# Designing an antibody Fv against ribosomal protein uS15

Target, small ribosomal subunit protein uS15: MPITKEEKQKVIQEFARFPGDTGSTEVQVALLTLRINRLSEHLKVHKKDHHSHRGLLMMVGQRRRLLRYLQREDPERYRALIEKLGIRG

Starting Fv, numbered sequentially along its heavy (HC) and light (LC) chains: VH: EVQLVQSGAEVKKPGDSLKISCKGSGYSFTFSYIGWVRQKPGKGLEWMGIIDAFNGDTRYSPSSLGQVSISVDKSISTAYLQWSSLKASDTAMYYCARGTQGVTDGGTYYYLAYWGQGTLVTVSS VL: QSVLTQPPSVSAAPGQKVTISCSGSNSKIENNYMSWYQQLPETAPKLLIYENSKRASGIPDRFSGSKSGTSATLGITGLQTGDEADYYCGTWLINEDLFVFGTGTKVTVL

The predicted pose of the binder on its target:
């Protein structure tokens, strides 16, 4: 279930806007998406894990807030990001 | 821009093997869900299955399970649909489609937002 | 197994309204988000509607979707000759972790 350092680093490299970028909105949203997907798989097996389900909804909310921020600041970056990740805006 | 480009039309005989491809661009393969959809001549759309490109996890429709194989090659961002032994009834148009993910209180769901151009497979004696 | 049923065809004159129903078992429609797809002649399908009623990017507002109980509906107002196509509902069945399409509806512009 935990995200490995290698998985995290691969996602950071793929979504970085420049070498060394670990904190841009794109990187943050991508890392949240990895966590959301991993927790969603966990919940398919552990359907009564209400604590993890609440955690999933909180992460989805956090991702939505970051996406809303990006959409306001730079609509083209927003559109590119949701298309790249395959998530609804 | 998200694009899905499929391999060309195939004319085959019963018993032949076949592997058709769907190459994606303009999106992250790490976060890809690629589905396959069949349309037999004069018939409607039939979902066959989907693959999570990150970990190779697959789901098949009941009618496709054991009949075809869905796979990916991460190095070239390509999904595949494969038969070991084609039947005349496999004659159809085959589309790949990329799923867009949403999340609800009930779980994760998908809709098919981006589609390949289709690959016509004709199987005849 | 689970089938989403649509009328085989509907028709109307240009400028008129058509509606296309998509019905299924209570658990298939009531609990899941519906999407709608347009397939113009000799082309790949295209997403029209997702999450029951939201239009995909670039889809004009004369296309609308709704869901009530065990039925979903696609509405097309201001019907144009370019709308002549096959239309499919579809849904991801969250509990079954599978996708299903409806039986399809041919729209004919008279």
């Amino acid at each position: 279930m935990p995200i490995t350092k290698e998985e995290k680093q691969k996602v950071i490299q793929e979504f970085a806007r420049f070498p060394g970028d670990t904190g841009s909105t794109e990187v943050q949203v991508a890392l949240l998406t990895l966590r959301i997907n991993r927790l969603s798989e966990h919940l398919k097996v552990h359907k009564k894990d209400h604590h993890s389900h609440r955690g999933l909804l909180m992460m989805v909310g956090q991702r939505r807030r970051l996406l809303r921020y990006l959409q306001r600041e730079d609509p083209e970056r927003y559109r590119a990001l949701i298309e790249k990740l395959g998530i609804r805006g | 821009e998200v694009q899905l480009v499929q391999s060309g039309a195939e004319v085959k005989k019963p018993g032949d093997s076949l592997k058709i491809s769907c190459k994606g661009s303009g999106y992250s393969f790490t976060f890809s869900y690629i589905g396959w959809v069949r349309q037999k001549p004069g018939k409607g759309l039939e979902w066959m299955g989907i693959i999570d490109a990150f970990n190779g996890d697959t789901r098949y429709s009941p009618s496709s399970l054991g009949q075809v194989s869905i796979s990916v090659d991460k190095s070239i961002s390509t999904a595949y649909l494969q038969w070991s032994s084609l039947k005349a009834s496999d004659t159809a148009m085959y589309y790949c489609a990329r799923g867009t993910q949403g999340v609800t209180d009930g779980g994760t769901y998908y809709y098919l937002a981006y589609w390949g151009q289709g690959t016509l497979v004709t199987v005849s004696s | 197994q689970s089938v989403l049923t649509q009328p085989p065809s509907v028709s109307a004159a240009p400028g008129q309204k058509v509606t296309i129903s998509c019905s299924g078992s209570n658990s298939k429609i009531e609990n899941n988000y519906m999407s709608w797809y347009q397939q113009l002649p000799e082309t790949a399908p295209k997403l029209l509607i997702y999450e029951n009623s939201k239009r995909a990017s670039g889809i004009p507002d004369r296309f609308s979707g709704s869901k009530s109980g065990t039925s979903a509906t696609l509405g097309i107002t201001g019907l144009q000759t370019g709308d002549e196509a096959d239309y499919y509902c579809g849904t991801w069945l969250i509990n079954e972790d599978l996708f299903v399409f409806g039986t399809g509806t041919k729209v004919t512009v008279l």

All structures and binding effects here are a model's predictions, not measurements.

## 1. HC G26→Q/F31→T

For HC G26→Q/F31→T, the model expects binding to fall sharply. In CDR-H1, G26 has no steady contact, while F31 rests against target V11, F15, T33, L34 and L85. The variant cannot be placed reliably. Small, polar threonine probably covers this hydrophobic patch poorly, though losing glycine's flexibility could also matter. The starting design remains the template.

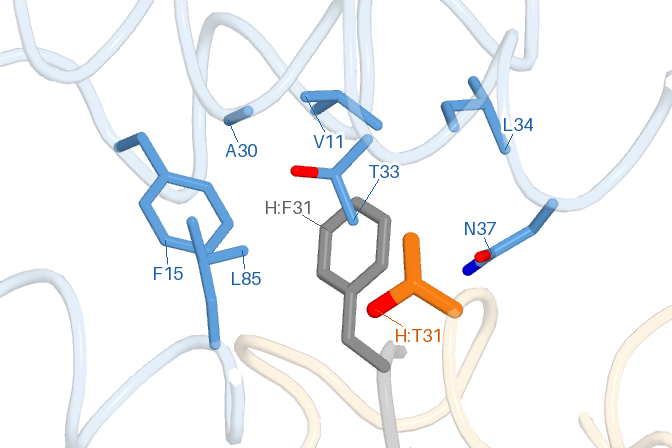
HC F31→T near target V11, F15, L34 and L85, with the old side chain gray, the new one orange and target residues blue. Only one of the repeated predictions is pictured each time, with dashes for its possible hydrogen bonds; a bond that most other predictions lack is treated as absent in the text.

## 2. HC T30→N

With HC T30→N, the Fv is predicted to bind more tightly. Both side chains hydrogen-bond to target E14 from CDR-H1, so the contacts do not explain the gain. This variant becomes the template.

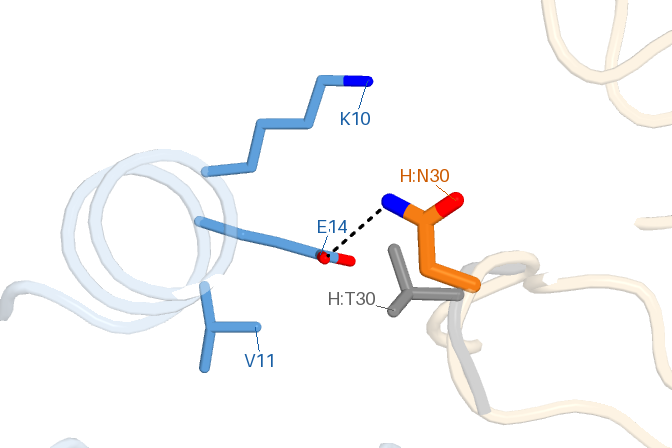
HC T30→N beside target K10, V11 and E14.

## 3. HC Y27→E/F54→D

The computed verdict on HC Y27→E/F54→D is strongly unfavorable. In the template, Y27 in CDR-H1 lies against target K84, and F54 in CDR-H2 against E7 and L34. No dependable complex emerges once both rings become acids. Aspartate near target E7 may be repelled, but either replacement could be responsible. Neither is kept.

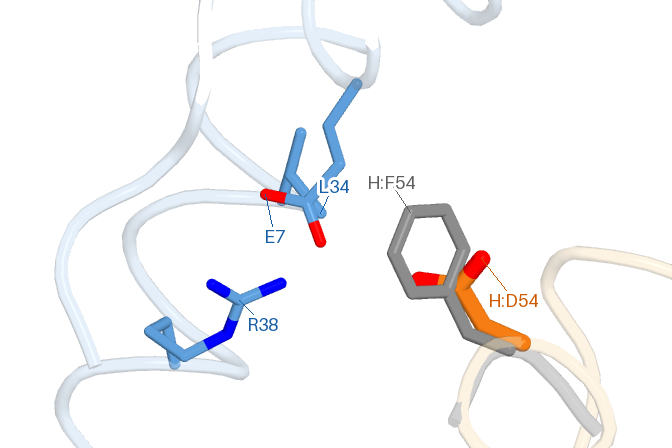
HC F54→D, overlaid on the template's pose, with target E7, L34 and R38.

## 4. HC S28→K

The HC S28→K variant shows much poorer predicted binding and is discarded. This CDR-H1 serine hydrogen-bonds to target E14, nestles against F15 and K84, and makes a backbone hydrogen bond with K84. With lysine, the binding arrangement becomes uncertain. Although it could pair with E14, lysine is probably too long for this snug site.

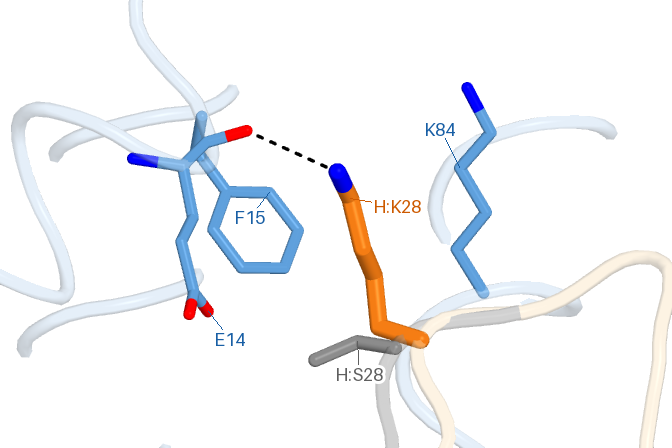
HC S28→K among target E14, F15 and K84.

## 5. HC G99→T/LC D97→V

Computed for HC G99→T/LC D97→V: weaker binding. HC 99, in CDR-H3, only grazes target G86 either way. In CDR-L3, valine keeps aspartate's contact with target K44 but cannot form its salt bridge. Elsewhere, HC Q101 gains a hydrogen bond to target R63, while HC Y33 and Y114 lose theirs to target N37 and E83. The cause is unresolved, and the template stands.

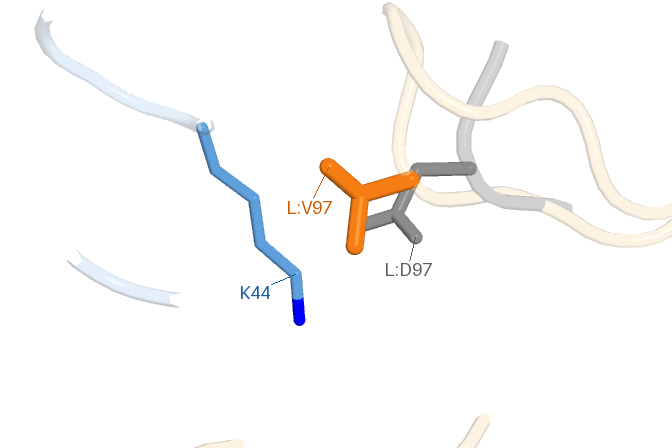
LC D97→V beside target K44.

## 6. HC F31→M/LC D97→Y

If we introduce HC F31→M/LC D97→Y, we can expect much tighter binding. Flexible, nonpolar methionine retains target F15, T33, L34 and L85, giving up V11. Tyrosine lies against target K44 without a salt bridge, so that charge pair is evidently dispensable here.

HC Y33 now contacts target N37 and moves its hydrogen bond from there to E41, which HC D52 also comes to lie against. Hydrogen bonds from HC N30 to target E14 and HC Y114 to target E83 disappear. Neither replacement can be credited alone, and both enter the template.

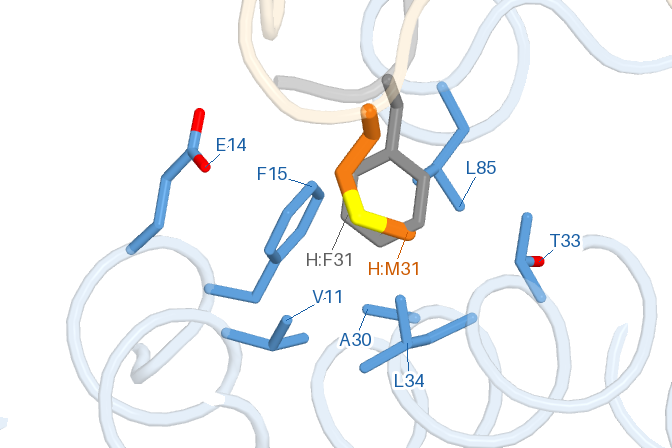
HC F31→M with target V11, F15, T33, L34 and L85.

## 7. HC G102→D

For HC G102→D, the model expects a steep drop in binding. This CDR-H3 glycine merely brushes target R88, yet with aspartate the Fv finds no convincing placement. The loop may need glycine's small size or backbone freedom more than a nearby opposite charge. Glycine stays.

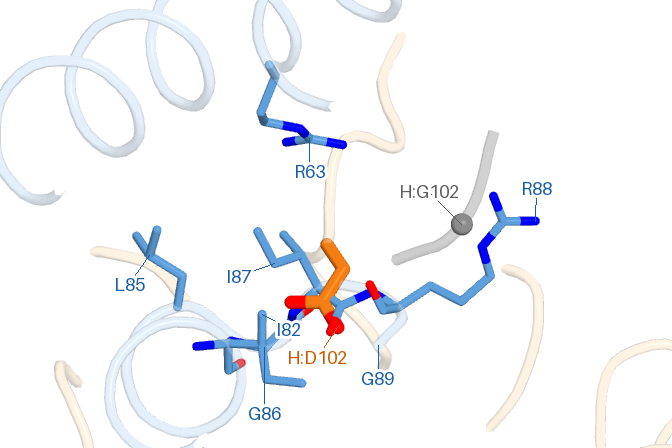
HC G102→D, overlaid on the template's pose, near target R63, G86, I87 and R88.

## 8. HC T100→N/LC Y97→K

With HC T100→N/LC Y97→K, the Fv is predicted to bind far more loosely. The template's T100, in CDR-H3, sits against target G86 and I87, and its Y97 against target K44. The variant has no trustworthy bound structure. Asparagine lacks threonine's methyl group, and lysine brings like charge toward K44; either could hurt. Both are dropped.

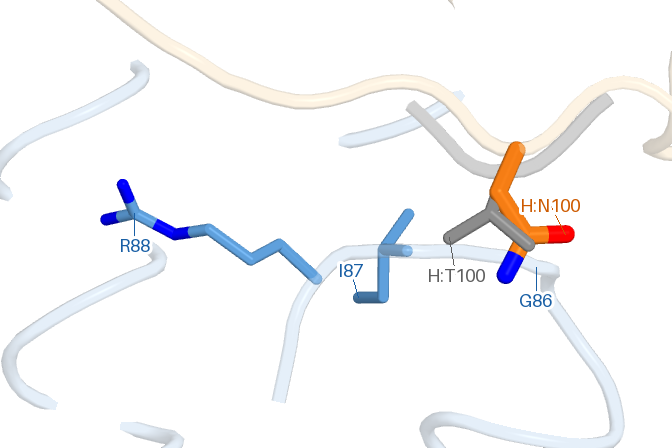
HC T100→N, overlaid on the template's pose, with target G86, I87 and R88.

## 9. HC V103→D

The prediction for HC V103→D is strongly unfavorable. This CDR-H3 valine touches target V60. Aspartate keeps that contact and adds salt bridges to target R63 and R64. However, HC R98, D105 and T108 lose hydrogen bonds to target K84, H53 and S40, respectively. The new charge pairs apparently cannot repay those losses and the cost of stripping water from an acid beside V60. Valine stays.

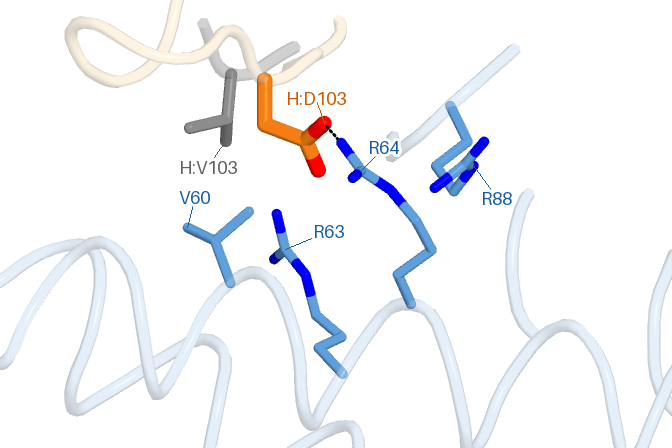
HC V103→D with target V60, R63 and R64.

## 10. HC R98→M/LC Y97→E

The HC R98→M/LC Y97→E variant shows far poorer predicted binding, with no credible docking. At the base of CDR-H3, R98 hydrogen-bonds to the backbone of target E83 and K84, which methionine's side chain cannot do. Glutamate could pair with target K44 but sacrifices the ring lying against it. The two effects cannot be separated, and neither replacement is kept.

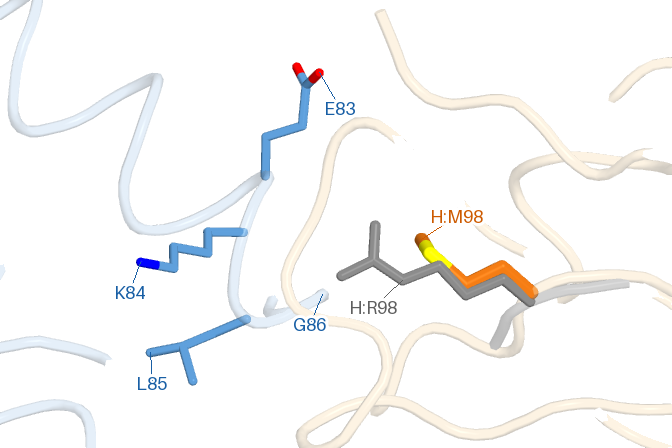
HC R98→M, overlaid on the template's pose, near target E83 and K84.

## 11. HC Y27→H/D57→K

Computed for HC Y27→H/D57→K: much weaker binding. Histidine only skims target E83 and K84, losing tyrosine's firmer contact with K84. In CDR-H2, D57 sits against like-charged target E41 but forms a salt bridge with K44. Lysine forfeits that bridge and hardly reaches E41.

HC Y33 and Q101 also lose hydrogen bonds to target E41 and R63, although HC Y114 regains its bond to target E83. An apparent charge clash can thus belong to a useful network. The template is unchanged.

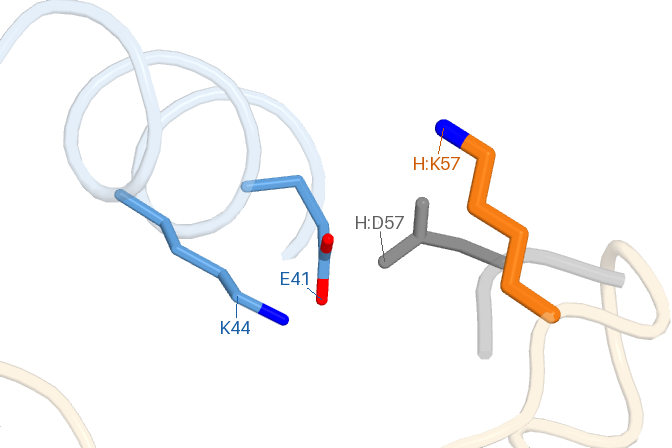
HC D57→K beside target E41 and K44.

## 12. HC G106→R

If we introduce HC G106→R, we can expect binding to hold about steady. Both residues make only glancing contact with target H53, suggesting spare room at this part of CDR-H3. Added contacts from HC Y33 to target E41 and HC Y114 to target E83 bring no clear benefit, so glycine stays.

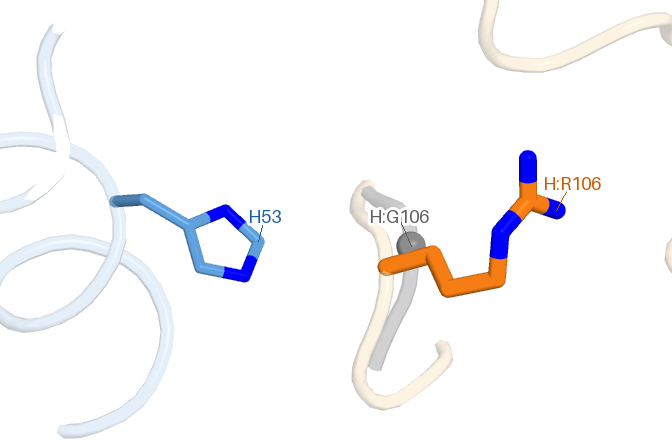
HC G106→R near target H53.

## 13. HC Y27→N/LC E51→W

For HC Y27→N/LC E51→W, the model expects binding to fall heavily and cannot settle on a complex. Asparagine removes the ring beside target K84. Tryptophan adds bulk in CDR-L2, where E51 lies against target R88 and forms a salt bridge with it. Either change may be costly, and neither is carried forward.

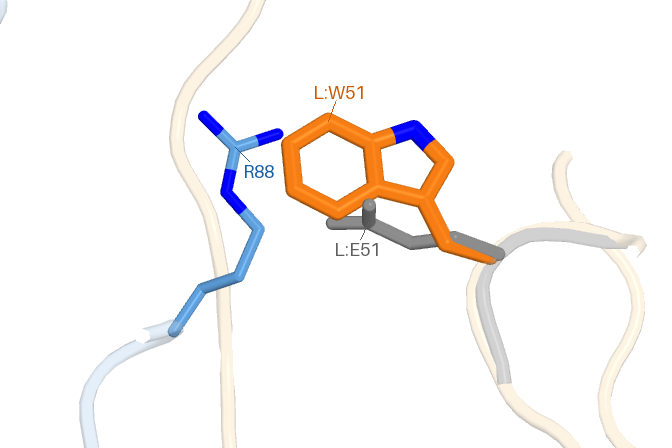
LC E51→W, overlaid on the template's pose, beside target R88.

## 14. HC D52→N/T100→S

With HC D52→N/T100→S, the Fv is predicted to bind more loosely. In CDR-H2, asparagine turns a like-charge encounter with target E41 into a hydrogen bond. Serine, however, loses target I87 and scarcely meets G86. The missing methyl group is a plausible cause, though untested alone. The template stands.

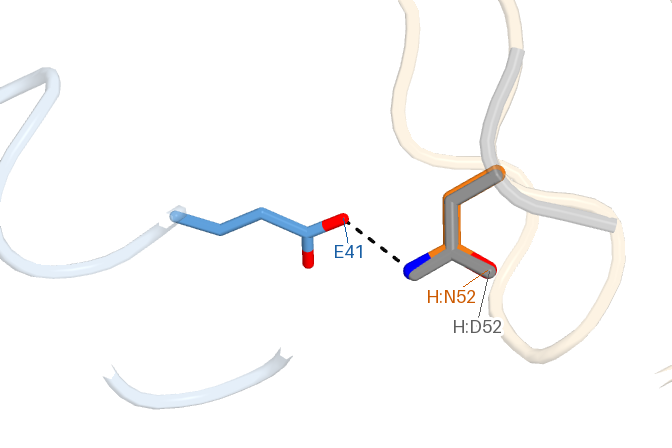
HC D52→N beside target E41.

## 15. HC R98→T/Y114→K

The computed verdict on HC R98→T/Y114→K is strongly unfavorable, and the variant has no reliable placement. Threonine is probably too short to reproduce arginine's bonds to the backbone of target E83 and K84. Y114, at the end of CDR-H3, only lightly touches target E83, and a lysine there does not rescue the design. Both are discarded.

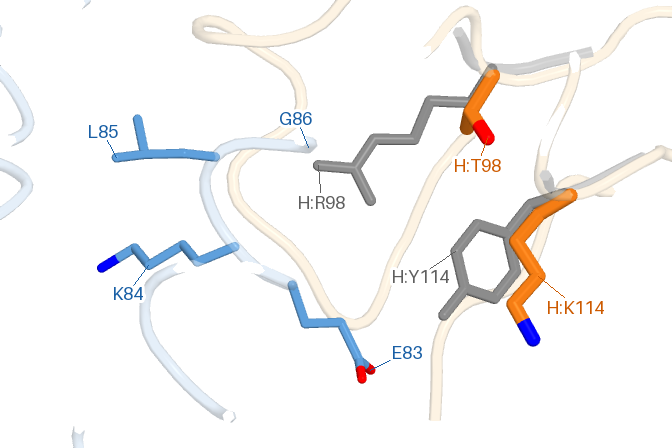
HC R98→T/Y114→K, overlaid on the template's pose, near target E83, K84, L85 and G86.

## 16. HC T108→I

The HC T108→I variant shows better predicted binding. This CDR-H3 position trades contact and a hydrogen bond with target S40 for contact with I36 and L56. Covering those hydrophobic side chains likely outweighs the lost bond. HC R59 also reaches target K44, while HC D105 loses its backbone hydrogen bond to target H53. This becomes the template.

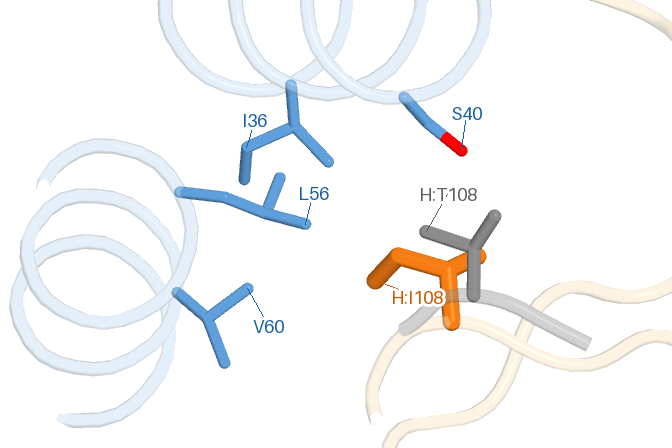
HC T108→I among target I36, S40 and L56.

## 17. HC F54→L

Computed for HC F54→L: weaker binding. Phenylalanine spans target E7, V11 and L34, whereas leucine reaches only E7. HC M31, N55 and I108 pick up target V11, R38 and S40, respectively, but this seems not to make up for the ring's coverage. Phenylalanine stays.

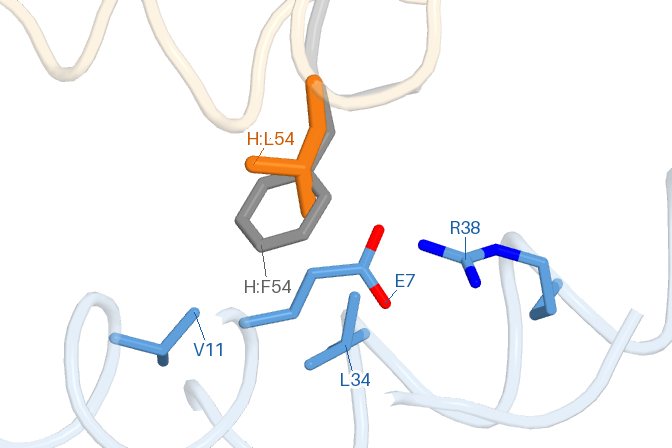
HC F54→L with target E7, V11, L34 and R38.

## The resulting design

The best design is variant 16, carrying HC T30→N/F31→M/T108→I and LC D97→Y. It is predicted to bind far better than the starting Fv, with a confidently modelled interface.

Final sequence: VH: EVQLVQSGAEVKKPGDSLKISCKGSGYSFNMSYIGWVRQKPGKGLEWMGIIDAFNGDTRYSPSSLGQVSISVDKSISTAYLQWSSLKASDTAMYYCARGTQGVTDGGIYYYLAYWGQGTLVTVSS VL: QSVLTQPPSVSAAPGQKVTISCSGSNSKIENNYMSWYQQLPETAPKLLIYENSKRASGIPDRFSGSKSGTSATLGITGLQTGDEADYYCGTWLINEYLFVFGTGTKVTVL

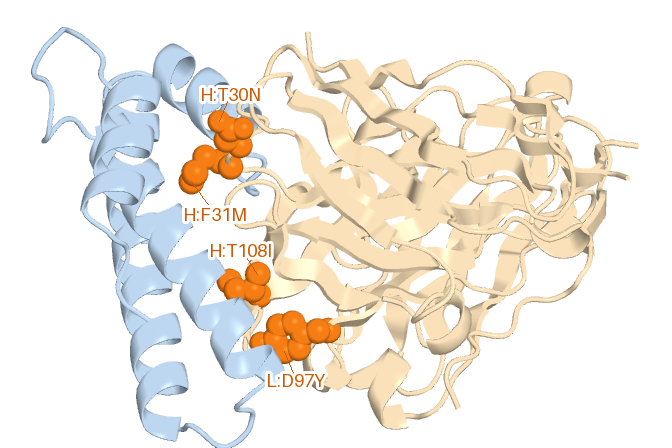
The final complex, with the target pale blue, the binder pale orange and side chains that differ from the start as orange spheres.

## What uS15 wants from a binder

The predictions favor nonpolar cover on the target's helices: methionine at HC 31 against F15, L34 and L85, phenylalanine at HC 54 against V11 and L34, valine at HC 103 against V60, and isoleucine at HC 108 against I36 and L56. They also favor asparagine at HC 30, for unclear reasons.

Around the target's C-terminal stretch, the modelled interface relies on small residues at HC 28 and 102, and on HC Q101 bonding to the backbone of target G86 and R88. HC Y27, R98 and T100 and LC E51 also look worth preserving, although they were only replaced in pairs.

Near target E41 and K44, the favored design combines hydrogen bonds from HC Y33 and N55, a salt bridge from HC D57, and a tyrosine at LC 97 that contacts target L43 and K44 and bonds to the backbone of S40.

The predictions argue against shrinking the aromatic contacts, crowding the small residues, or adding charge simply because an opposite charge is close. A new salt bridge is expected to be a poor bargain when it disturbs the surrounding fit.